User: A lysine sits in a loop between helices of my target, a helix-turn-helix transcriptional regulator from Bacillales. My binder, an antibody Fv, is modelled over that loop and the neighbouring helices.

Target: MNFNEAVVAAMEQLGLKKSDLSRATGYSYQYIHDLINGERRWNEDSINKVCHALGIQVNFEIDERRKDARESTNENI

Starting heavy and light chains: VH: EVQLVESGGGLVQPGGSLRLSCAASGLHSQMPSARWVRQAPGKGLEWVSLIVLDTYPDYADSVKGRFIISRHNSKNILYLQMNSLRAEDTAVYFCARSNAYTGADVWGQGTAVTVSA VL: DIQLTQSPSFLSASVGDRVTITCRASQGVYNRFAWYQQKPGRAPKLLIYAADKLESGVPSRFSGSGSGTVFTLTISSLQPEDFATYYCQQDLESPETFGQGTKLEIK

This is the structural model for those sequences.
Amino acid sequence: MNFNEAVVAAMEQLGLKKSDLSRATGYSYQYIHDLINGERRWNEDSINKVCHALGIQVNFEIDERRKDARESTNENI
Amino acid sequence: EVQLVESGGGLVQPGGSLRLSCAASGLHSQMPSARWVRQAPGKGLEWVSLIVLDTYPDYADSVKGRFIISRHNSKNILYLQMNSLRAEDTAVYFCARSNAYTGADVWGQGTAVTVSA
Amino acid sequence: DIQLTQSPSFLSASVGDRVTITCRASQGVYNRFAWYQQKPGRAPKLLIYAADKLESGVPSRFSGSGSGTVFTLTISSLQPEDFATYYCQQDLESPETFGQGTKLEIK
């Protein structure tokens, strides 16, 4: 799930429109529209404000496979 | 199945105050984005105020600084505190809810406010 | 503020007629647009949301169209219960303005 999809999913769960997010972030409707439709890049400010308004946390983790070149398997499931 | 019920209307003199309440009940009664809309006798609908979640209110210019929208999430109650009332505030006041894709899909039946000397 | 102007303000029609009400916005509102029906002494009822989507429980004779600045509500075959006042509304920005209304009466 990409960030745009996560934002849309959160808005649907909360019952919010793009105009509500515009009001909650202080960004214009057009700016919110363009971000969600992928016509404008997200930056730190827009990510932080939108995540704050929606209660989304963004987490980063180092991929354990980059420390070990072996591909993991799922035979034990 | 959501129902909205307004209360708190009545007769008040100019300069007075009233507090309107809107209680939501029924299945899926949450109001993440809620509104007050009024209708003066014989006139059309006029948007008054909205609140998004609990913290992002906005107001029509005609009521800004005099009216305060708020709500109590645990009780599903929306409020409109109306101060410094004027004759032009005389109307039936409706509360309404909307969701991500619709306009106001659930409305209360309204509560009447009359501001008269 | 975004002004909405409905036309006509008053419409007289017969049962079975096809009627069309137009609403013009003073600036573009995308699909942030809805139509409501109101009968005397009652709360408004949502008919159409997102410009062209029919609300659940609303008869299929109602339809909406348009985007941007010009929107229409159409009733394909007027029924006795459709005589009411109709309002358009934008919810793009505050104030979330309504049109002045169109009163639809029996001819």
């Amino acid at each position: 799930m990409n960030f745009n999809e996560a934002v849309v999913a959160a808005m649907e769960q909360l019952g919010l429109k793009k105009s509500d997010l515009s009001r909650a972030t202080g960004y214009s409707y057009q700016y919110i529209h363009d971000l969600i439709n992928g016509e404008r890049r997200w930056n730190e400010d827009s990510i932080n404000k939108v995540c704050h308004a929606l209660g989304i946390q963004v987490n980063f983790e180092i991929d354990e496979r980059r420390k070990d070149a072996r591909e993991s398997t799922n035979e034990n499931i | 199945e959501v129902q909205l019920v307004e209360s708190g209307g009545g007769l008040v003199q100019p300069g007075g105050s009233l507090r309107l309440s809107c209680a939501a009940s029924g299945l899926h009664s949450q109001m993440p984005s809620a509104r007050w809309v009024r209708q003066a006798p014989g006139k059309g609908l006029e948007w008054v105020s909205l609140i998004v979640l609990d913290t992002y209110p906005d107001y029509a210019d005609s009521v800004k600084g005099r009216f305060i929208i708020s709500r109590h999430n645990s009780k599903n109650i929306l409020y409109l505190q109306m101060n410094s009332l004027r004759a032009e505030d005389t109307a039936v006041y409706f509360c309404a809810r909307s969701n991500a894709y619709t306009g106001a899909d659930v409305w209360g039946q309204g509560t009447a406010v009359t501001v008269s000397a | 503020d975004i002004q909405l102007t409905q036309s006509p303000s008053f419409l007289s029609a017969s049962v079975g007629d096809r009627v069309t009400i137009t609403c013009r916005a003073s600036q573009g509102v995308y699909n942030r647009f809805a139509w409501y029906q109101q009968k005397p002494g009652r709360a408004p009822k949502l008919l159409i949301y997102a410009a062209d989507k029919l609300e659940s429980g609303v008869p299929s004779r109602f339809s909406g169209s348009g985007s941007g600045t010009v929107f229409t509500l159409t009733i394909s075959s007027l029924q006795p219960e459709d005589f009411a006042t109709y309002y358009c509304q934008q919810d793009l920005e505050s104030p979330e303005t309504f049109g002045q209304g169109t009163k639809l009466e029996i001819k």

Expert: That lysine is the target's Lys17, numbering sequentially along each chain. Every structure and binding change here comes from computational prediction, with nothing measured in a lab. Each candidate is compared with the incumbent, the best design so far.

User: Light Arg32, in CDR-L1, rests against the target's Tyr29 and lies near Lys17. Is predicted binding lost with glutamate in its place?

Expert: No, it's gained, and this candidate becomes the incumbent. Glu32 keeps the Tyr29 contact and adds a hydrogen bond to it. Light Tyr30 also reaches the target's His33, though heavy Ser98 loses its hydrogen bond to Lys17. Replacing a positive charge with a negative one probably relieves repulsion from the lysine.

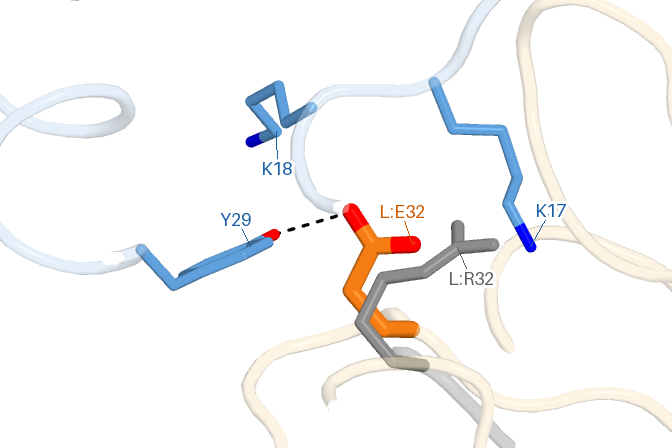
Glutamate (orange) in place of light Arg32 (gray), with the target's Lys17, Lys18 and Tyr29 in blue. Here and below, any dashes link polar atoms that lie close in one sampled model; the text goes by what most predictions agree on, which may be fewer bonds.

User: Heavy Ala100, in CDR-H3, touches the target's Glu12 and Gly15. Characterise the predicted outcome of proline there.

Expert: Essentially unchanged binding, so alanine stays. Proline holds on to Gly15 but not Glu12, suggesting that this Glu12 contact contributes little.

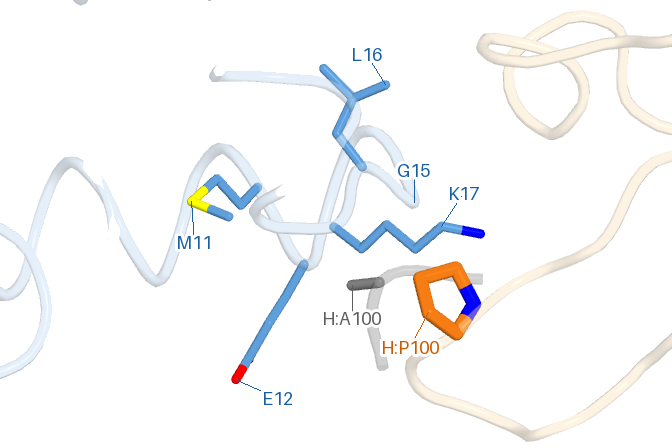
Proline in place of heavy Ala100, with target Glu12, Gly15 and Lys17.

User: Heavy Tyr56, in CDR-H2, lies against the target's Ala24 and hydrogen-bonds to its backbone. True or false: arginine there would cost some predicted binding.

Expert: False; binding is retained, as is the incumbent. Arginine finds no stable partner, but heavy Thr55 takes over at Ala24 and heavy Asp58 pairs with the target's Arg23. These neighbours may compensate.

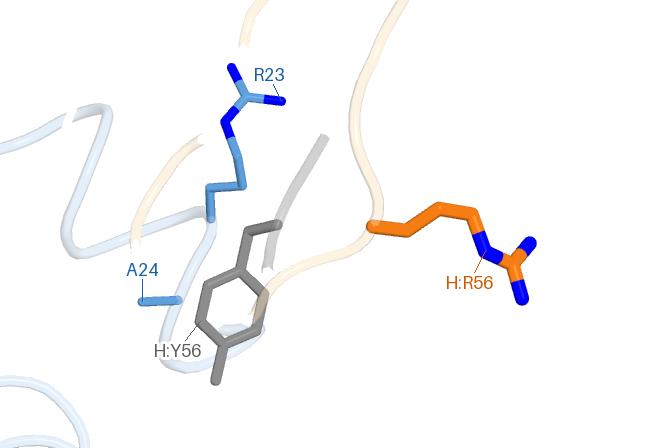
Arginine in place of heavy Tyr56, with target Arg23 and Ala24.

User: Light Leu92, in CDR-L3, leans on the target's Tyr29. Is asparagine in its place predicted to be deleterious?

Expert: No, it is neutral and is not kept. Asparagine meets the same ring, so a hydrophobic side chain seems optional. Elsewhere, heavy Asp58 and light Asp91 gain salt bridges to the target's Arg23, while light Tyr30 and Ser94 lose hydrogen bonds.

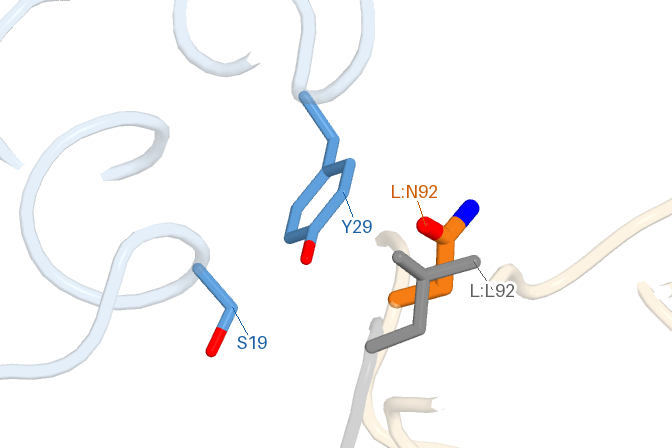
Asparagine in place of light Leu92, with target Ser19 and Tyr29.

User: Heavy Asn99, in CDR-H3, only grazes the target's Gly15, Leu16 and Lys17. Does predicted binding fall with serine?

Expert: No, it's preserved, and the incumbent stands. Serine just brushes Gly15 and Lys17, so one marginal contact apparently substitutes for another.

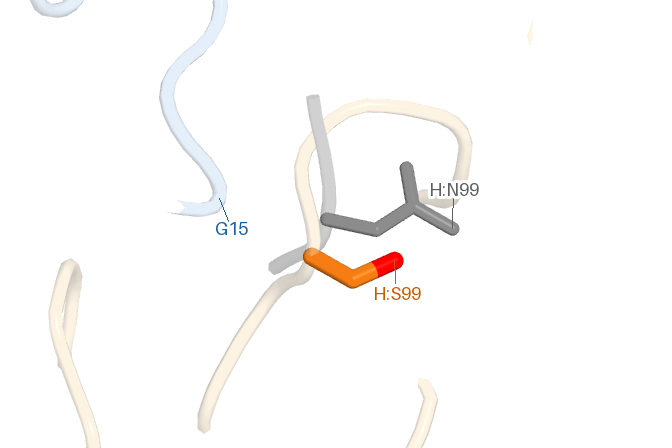
Serine in place of heavy Asn99, with target Gly15.

User: Next door, heavy Ser98 skims the target's Gly15 and Lys17. How would you characterise arginine in its place?

Expert: Predicted binding is about level, so serine stays. Arginine presses against Lys17, and the added contact may offset the cost of bringing two positive charges together.

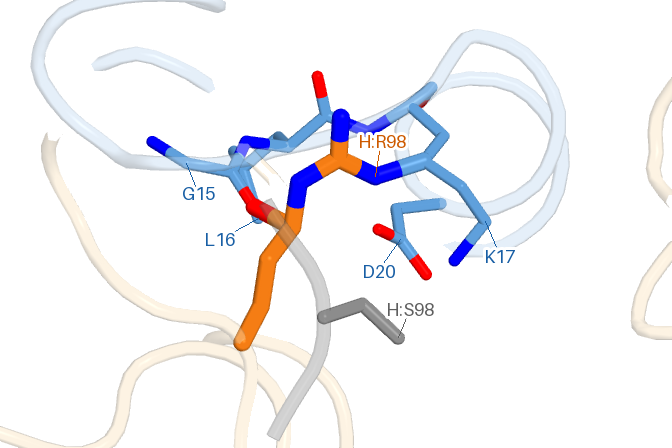
Arginine in place of heavy Ser98, with target Gly15, Lys17 and Asp20.

User: Heavy Ser33, in CDR-H1, hydrogen-bonds to the target's Asp20. True or false: arginine in its place would cost binding.

Expert: True, the prediction is for weaker binding, and the edit is dropped. Arginine does form a salt bridge with Asp20, and it touches Lys17. However, heavy Leu50 leaves the target's Arg23 and light Tyr30 leaves His33. The long side chain probably disturbs a fit that serine allows.

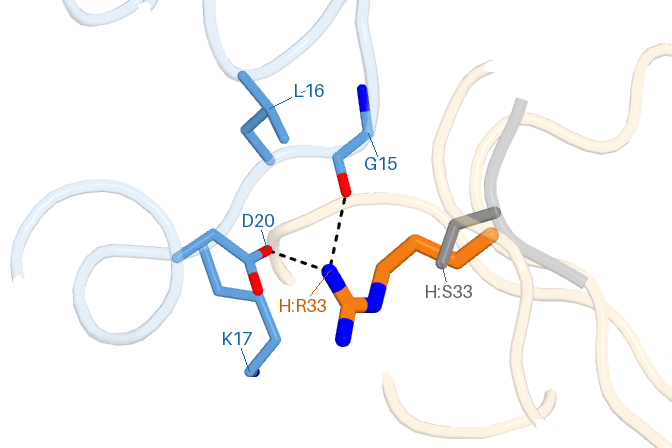
Arginine in place of heavy Ser33, the old binder overlaid on the new pose, with target Lys17 and Asp20.

User: Heavy Leu53, in CDR-H2, sits against the target's Leu16. Is phenylalanine there deleterious?

Expert: No, it is predicted to be neutral, and leucine remains. The ring makes the same contact. Either hydrophobic side chain seems to cover Leu16, with no reward for extra size.

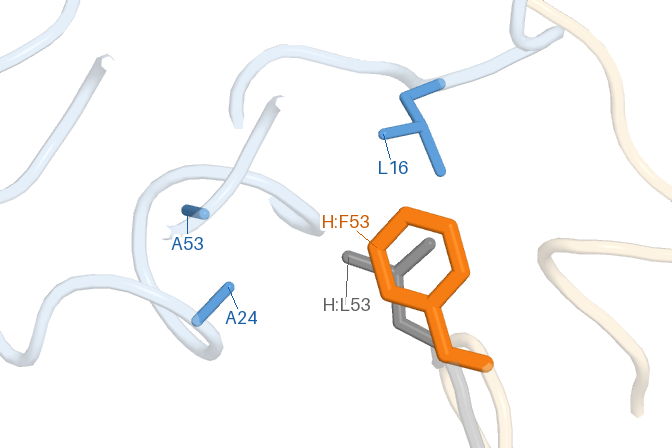
Phenylalanine in place of heavy Leu53, with target Leu16, Ala24 and Ala53.

User: Heavy Arg35, in CDR-H1, forms a salt bridge with the target's Asp20 while lying close to Lys17. Is binding lost with serine?

Expert: No, it holds in the prediction, and the incumbent is unchanged. Serine has no lasting contact, and light Asp91 loses its salt bridge to Lys17. Shedding a repulsion along with these attractions may roughly balance out.

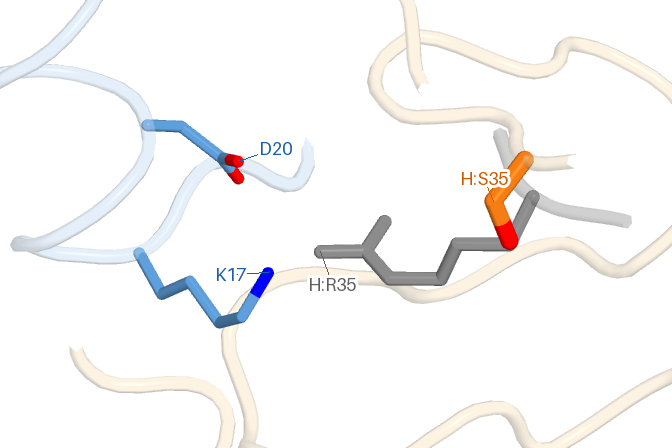
Serine in place of heavy Arg35, with target Lys17 and Asp20.

User: Light Ser94, in CDR-L3, hydrogen-bonds to the target's Arg23. Characterise the effect of threonine there.

Expert: Little change in expected binding, so it is not adopted. Threonine only brushes Arg23, which suggests the hydrogen bond is dispensable.

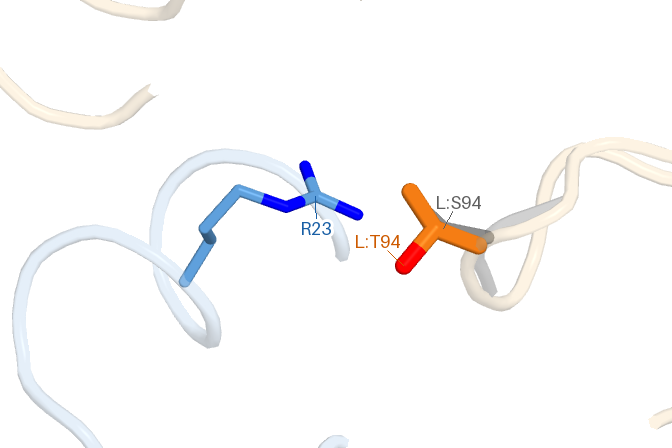
Threonine in place of light Ser94, with target Arg23.

User: Light Glu32 both touches and hydrogen-bonds to the target's Tyr29. True or false: tyrosine in its place would cost predicted binding.

Expert: True, binding is lost, and glutamate stays. The new ring lies against Lys17 and Tyr29, but the hydrogen bond goes, as does light Tyr30's contact with His33. Aromatic contact apparently cannot replace an acidic group that accepts a hydrogen bond and complements the nearby lysine.

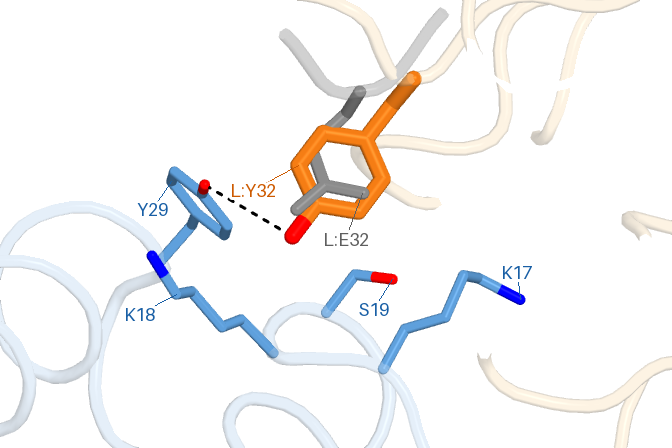
Tyrosine in place of light Glu32, with target Lys17, Ser19 and Tyr29.

User: Heavy Tyr56 still contacts the target's Ala24 and hydrogen-bonds to its backbone. Is phenylalanine in its place harmful?

Expert: No, the modelled effect is neutral, and tyrosine stays. The ring keeps Ala24 without the hydrogen bond, while heavy Ala100 gains a backbone hydrogen bond to the target's Gly15. Together with the arginine candidate, this suggests a tolerant position.

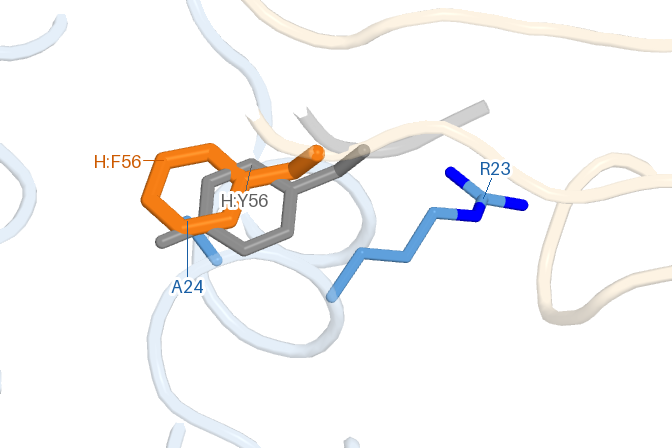
Phenylalanine in place of heavy Tyr56, with target Arg23 and Ala24.

User: Light Glu93, in CDR-L3, hardly reaches the target's Arg23. Does predicted binding decline with aspartate?

Expert: No, it's preserved, and the incumbent stands. The shorter acid has the same charge and the same glancing contact, so little difference is expected.

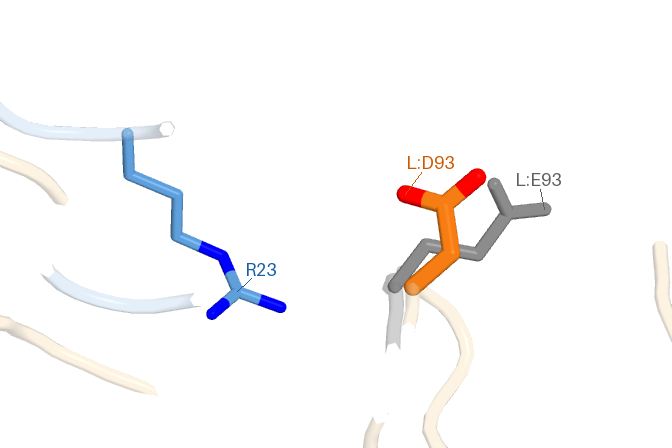
Aspartate in place of light Glu93, with target Arg23.

User: Characterise the outcome of leucine in place of light Glu32, which lies against the target's Tyr29 and hydrogen-bonds to it.

Expert: Impaired binding is predicted, so glutamate is kept. Leucine touches Tyr29 but cannot hydrogen-bond to it, and light Tyr30 again loses His33. Glutamate outperforms arginine, tyrosine and leucine, although all of them contact Tyr29. Its carboxylate is the likely reason.

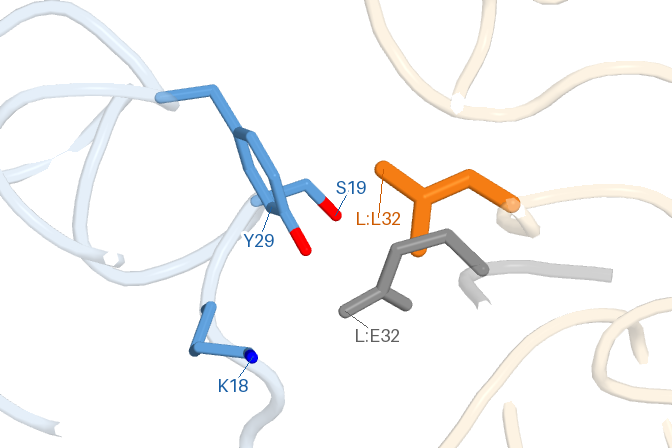
Leucine in place of light Glu32, with target Lys18, Ser19 and Tyr29.

User: Heavy Val52, in CDR-H2, rests on the target's Asp20. True or false: tyrosine there would cost binding.

Expert: True, computed binding drops, and valine stays. Tyrosine spreads across Leu16, Asp20, Arg23 and Ala24, yet heavy Ser33 loses its hydrogen bond to Asp20, heavy Leu50 loses Arg23 and light Tyr30 loses His33. The ring probably gains its contacts by crowding out others.

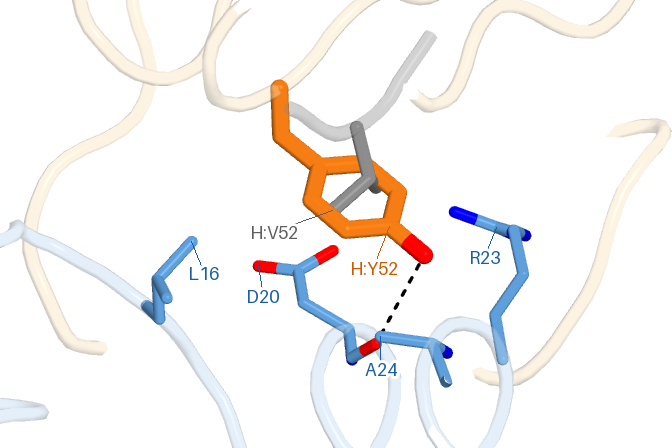
Tyrosine in place of heavy Val52, with target Leu16, Asp20, Arg23 and Ala24.

User: Heavy Tyr101, in CDR-H3, lies along the target's Glu12 and hydrogen-bonds to it. Is glycine in its place deleterious?

Expert: No; it is predicted to be advantageous, and this candidate is the new incumbent. Glycine itself only skims Gly15 and Lys17, but light Glu32 gains a salt bridge to Lys17 and a hydrogen bond to the target's Ser19. A smaller, more flexible residue may let the antibody settle better around the lysine.

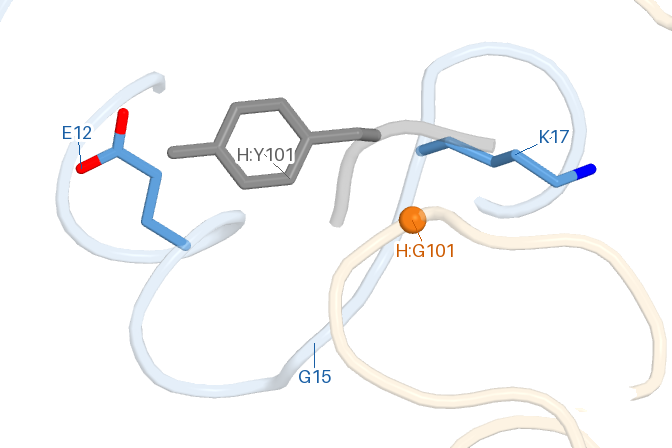
Glycine in place of heavy Tyr101, with target Glu12, Gly15 and Lys17.

User: In this incumbent, heavy Ser98 has no consistent contact with the target. Is predicted binding lost with arginine there now?

Expert: Yes, it declines, and serine stays. Arginine forms a salt bridge with Asp20 but again presses on the like-charged Lys17, while heavy Pro32 loses Gly15. The same edit is neutral alongside Tyr101, so context matters. Perhaps the rearranged interface is less tolerant of bulk and positive charge here, though the contacts don't settle that.

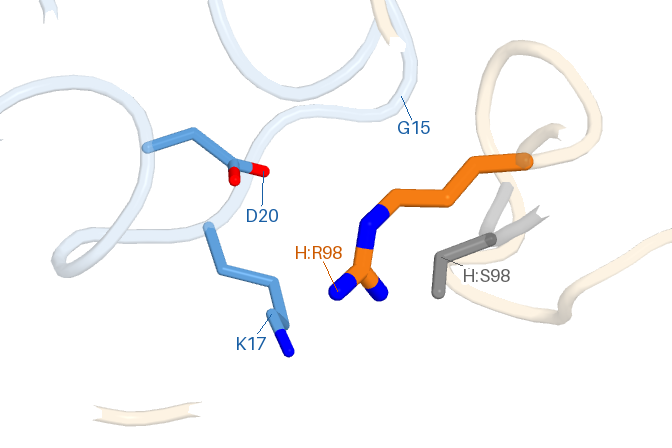
Arginine in place of heavy Ser98, with target Gly15, Lys17 and Asp20.

User: Heavy Gly103, in CDR-H3, makes no lasting contact with the target. Characterise the outcome of glutamine in its place.

Expert: Improved binding is predicted, and the candidate becomes the incumbent. Glutamine lies against Lys17, plausibly filling space without adding positive charge. At the target's Arg23, light Asp91 gains a backbone hydrogen bond and light Glu96 a salt bridge, while light Ser94 loses its hydrogen bond.

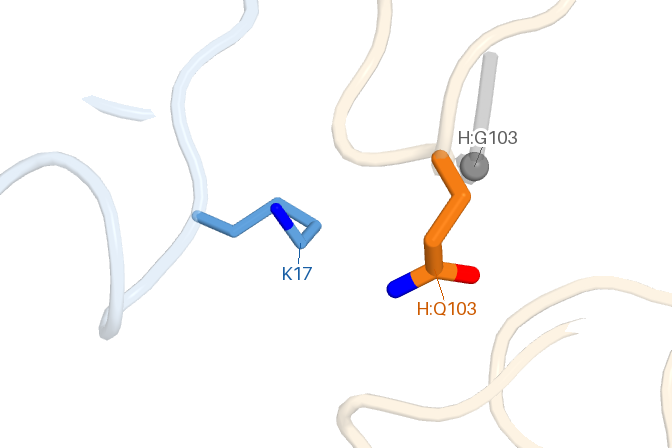
Glutamine in place of heavy Gly103, with target Lys17.

User: Which design is best overall?

Expert: The one combining light Glu32, heavy Gly101 and heavy Gln103. Its predicted binding is far better than the starting design's, though the modelled interface is only moderately confident.

Its sequences: VH: EVQLVESGGGLVQPGGSLRLSCAASGLHSQMPSARWVRQAPGKGLEWVSLIVLDTYPDYADSVKGRFIISRHNSKNILYLQMNSLRAEDTAVYFCARSNAGTQADVWGQGTAVTVSA VL: DIQLTQSPSFLSASVGDRVTITCRASQGVYNEFAWYQQKPGRAPKLLIYAADKLESGVPSRFSGSGSGTVFTLTISSLQPEDFATYYCQQDLESPETFGQGTKLEIK

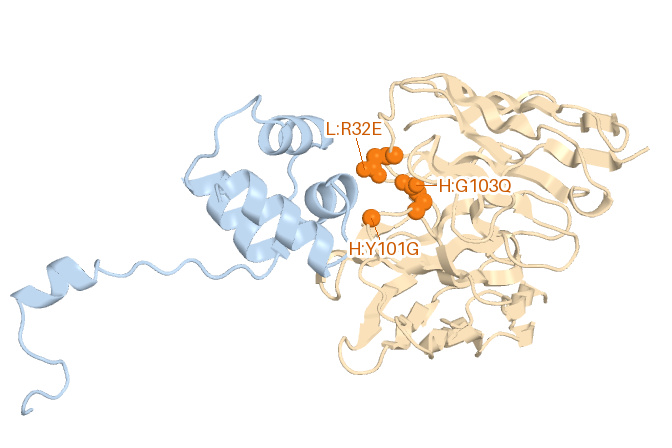
The final complex, with the target pale blue, the binder pale orange and the side chains that differ from the start as orange spheres.

User: What does this target want from a binder?

Expert: The predictions favor acidic partners for its Lys17 and Arg23. Light Glu32 and Asp91 pair with Lys17, with neutral heavy Gln103 alongside, and light Glu96 pairs with Arg23. Glu32 also hydrogen-bonds to the target's Ser19 and Tyr29, and no tested replacement matches it.

They favor compact residues facing the target's Asp20, namely heavy Ser33 and Val52, and glycine at heavy 101, whose backbone hydrogen-bonds to Gly15. Hydrophobic and aromatic side chains complete the interface: heavy Pro32 on Leu14 and Gly15, heavy Leu50 on Arg23, heavy Leu53 on Leu16, and light Tyr30 on Tyr29 and His33. Heavy 56 and light 92 appear tolerant of change.

They disfavor bulk at heavy 33, 52 and 101, and arginine at light 32 or, once Gly101 is present, at heavy 98. A new salt bridge or broader contact does not ensure better predicted binding when neighbouring contacts are lost.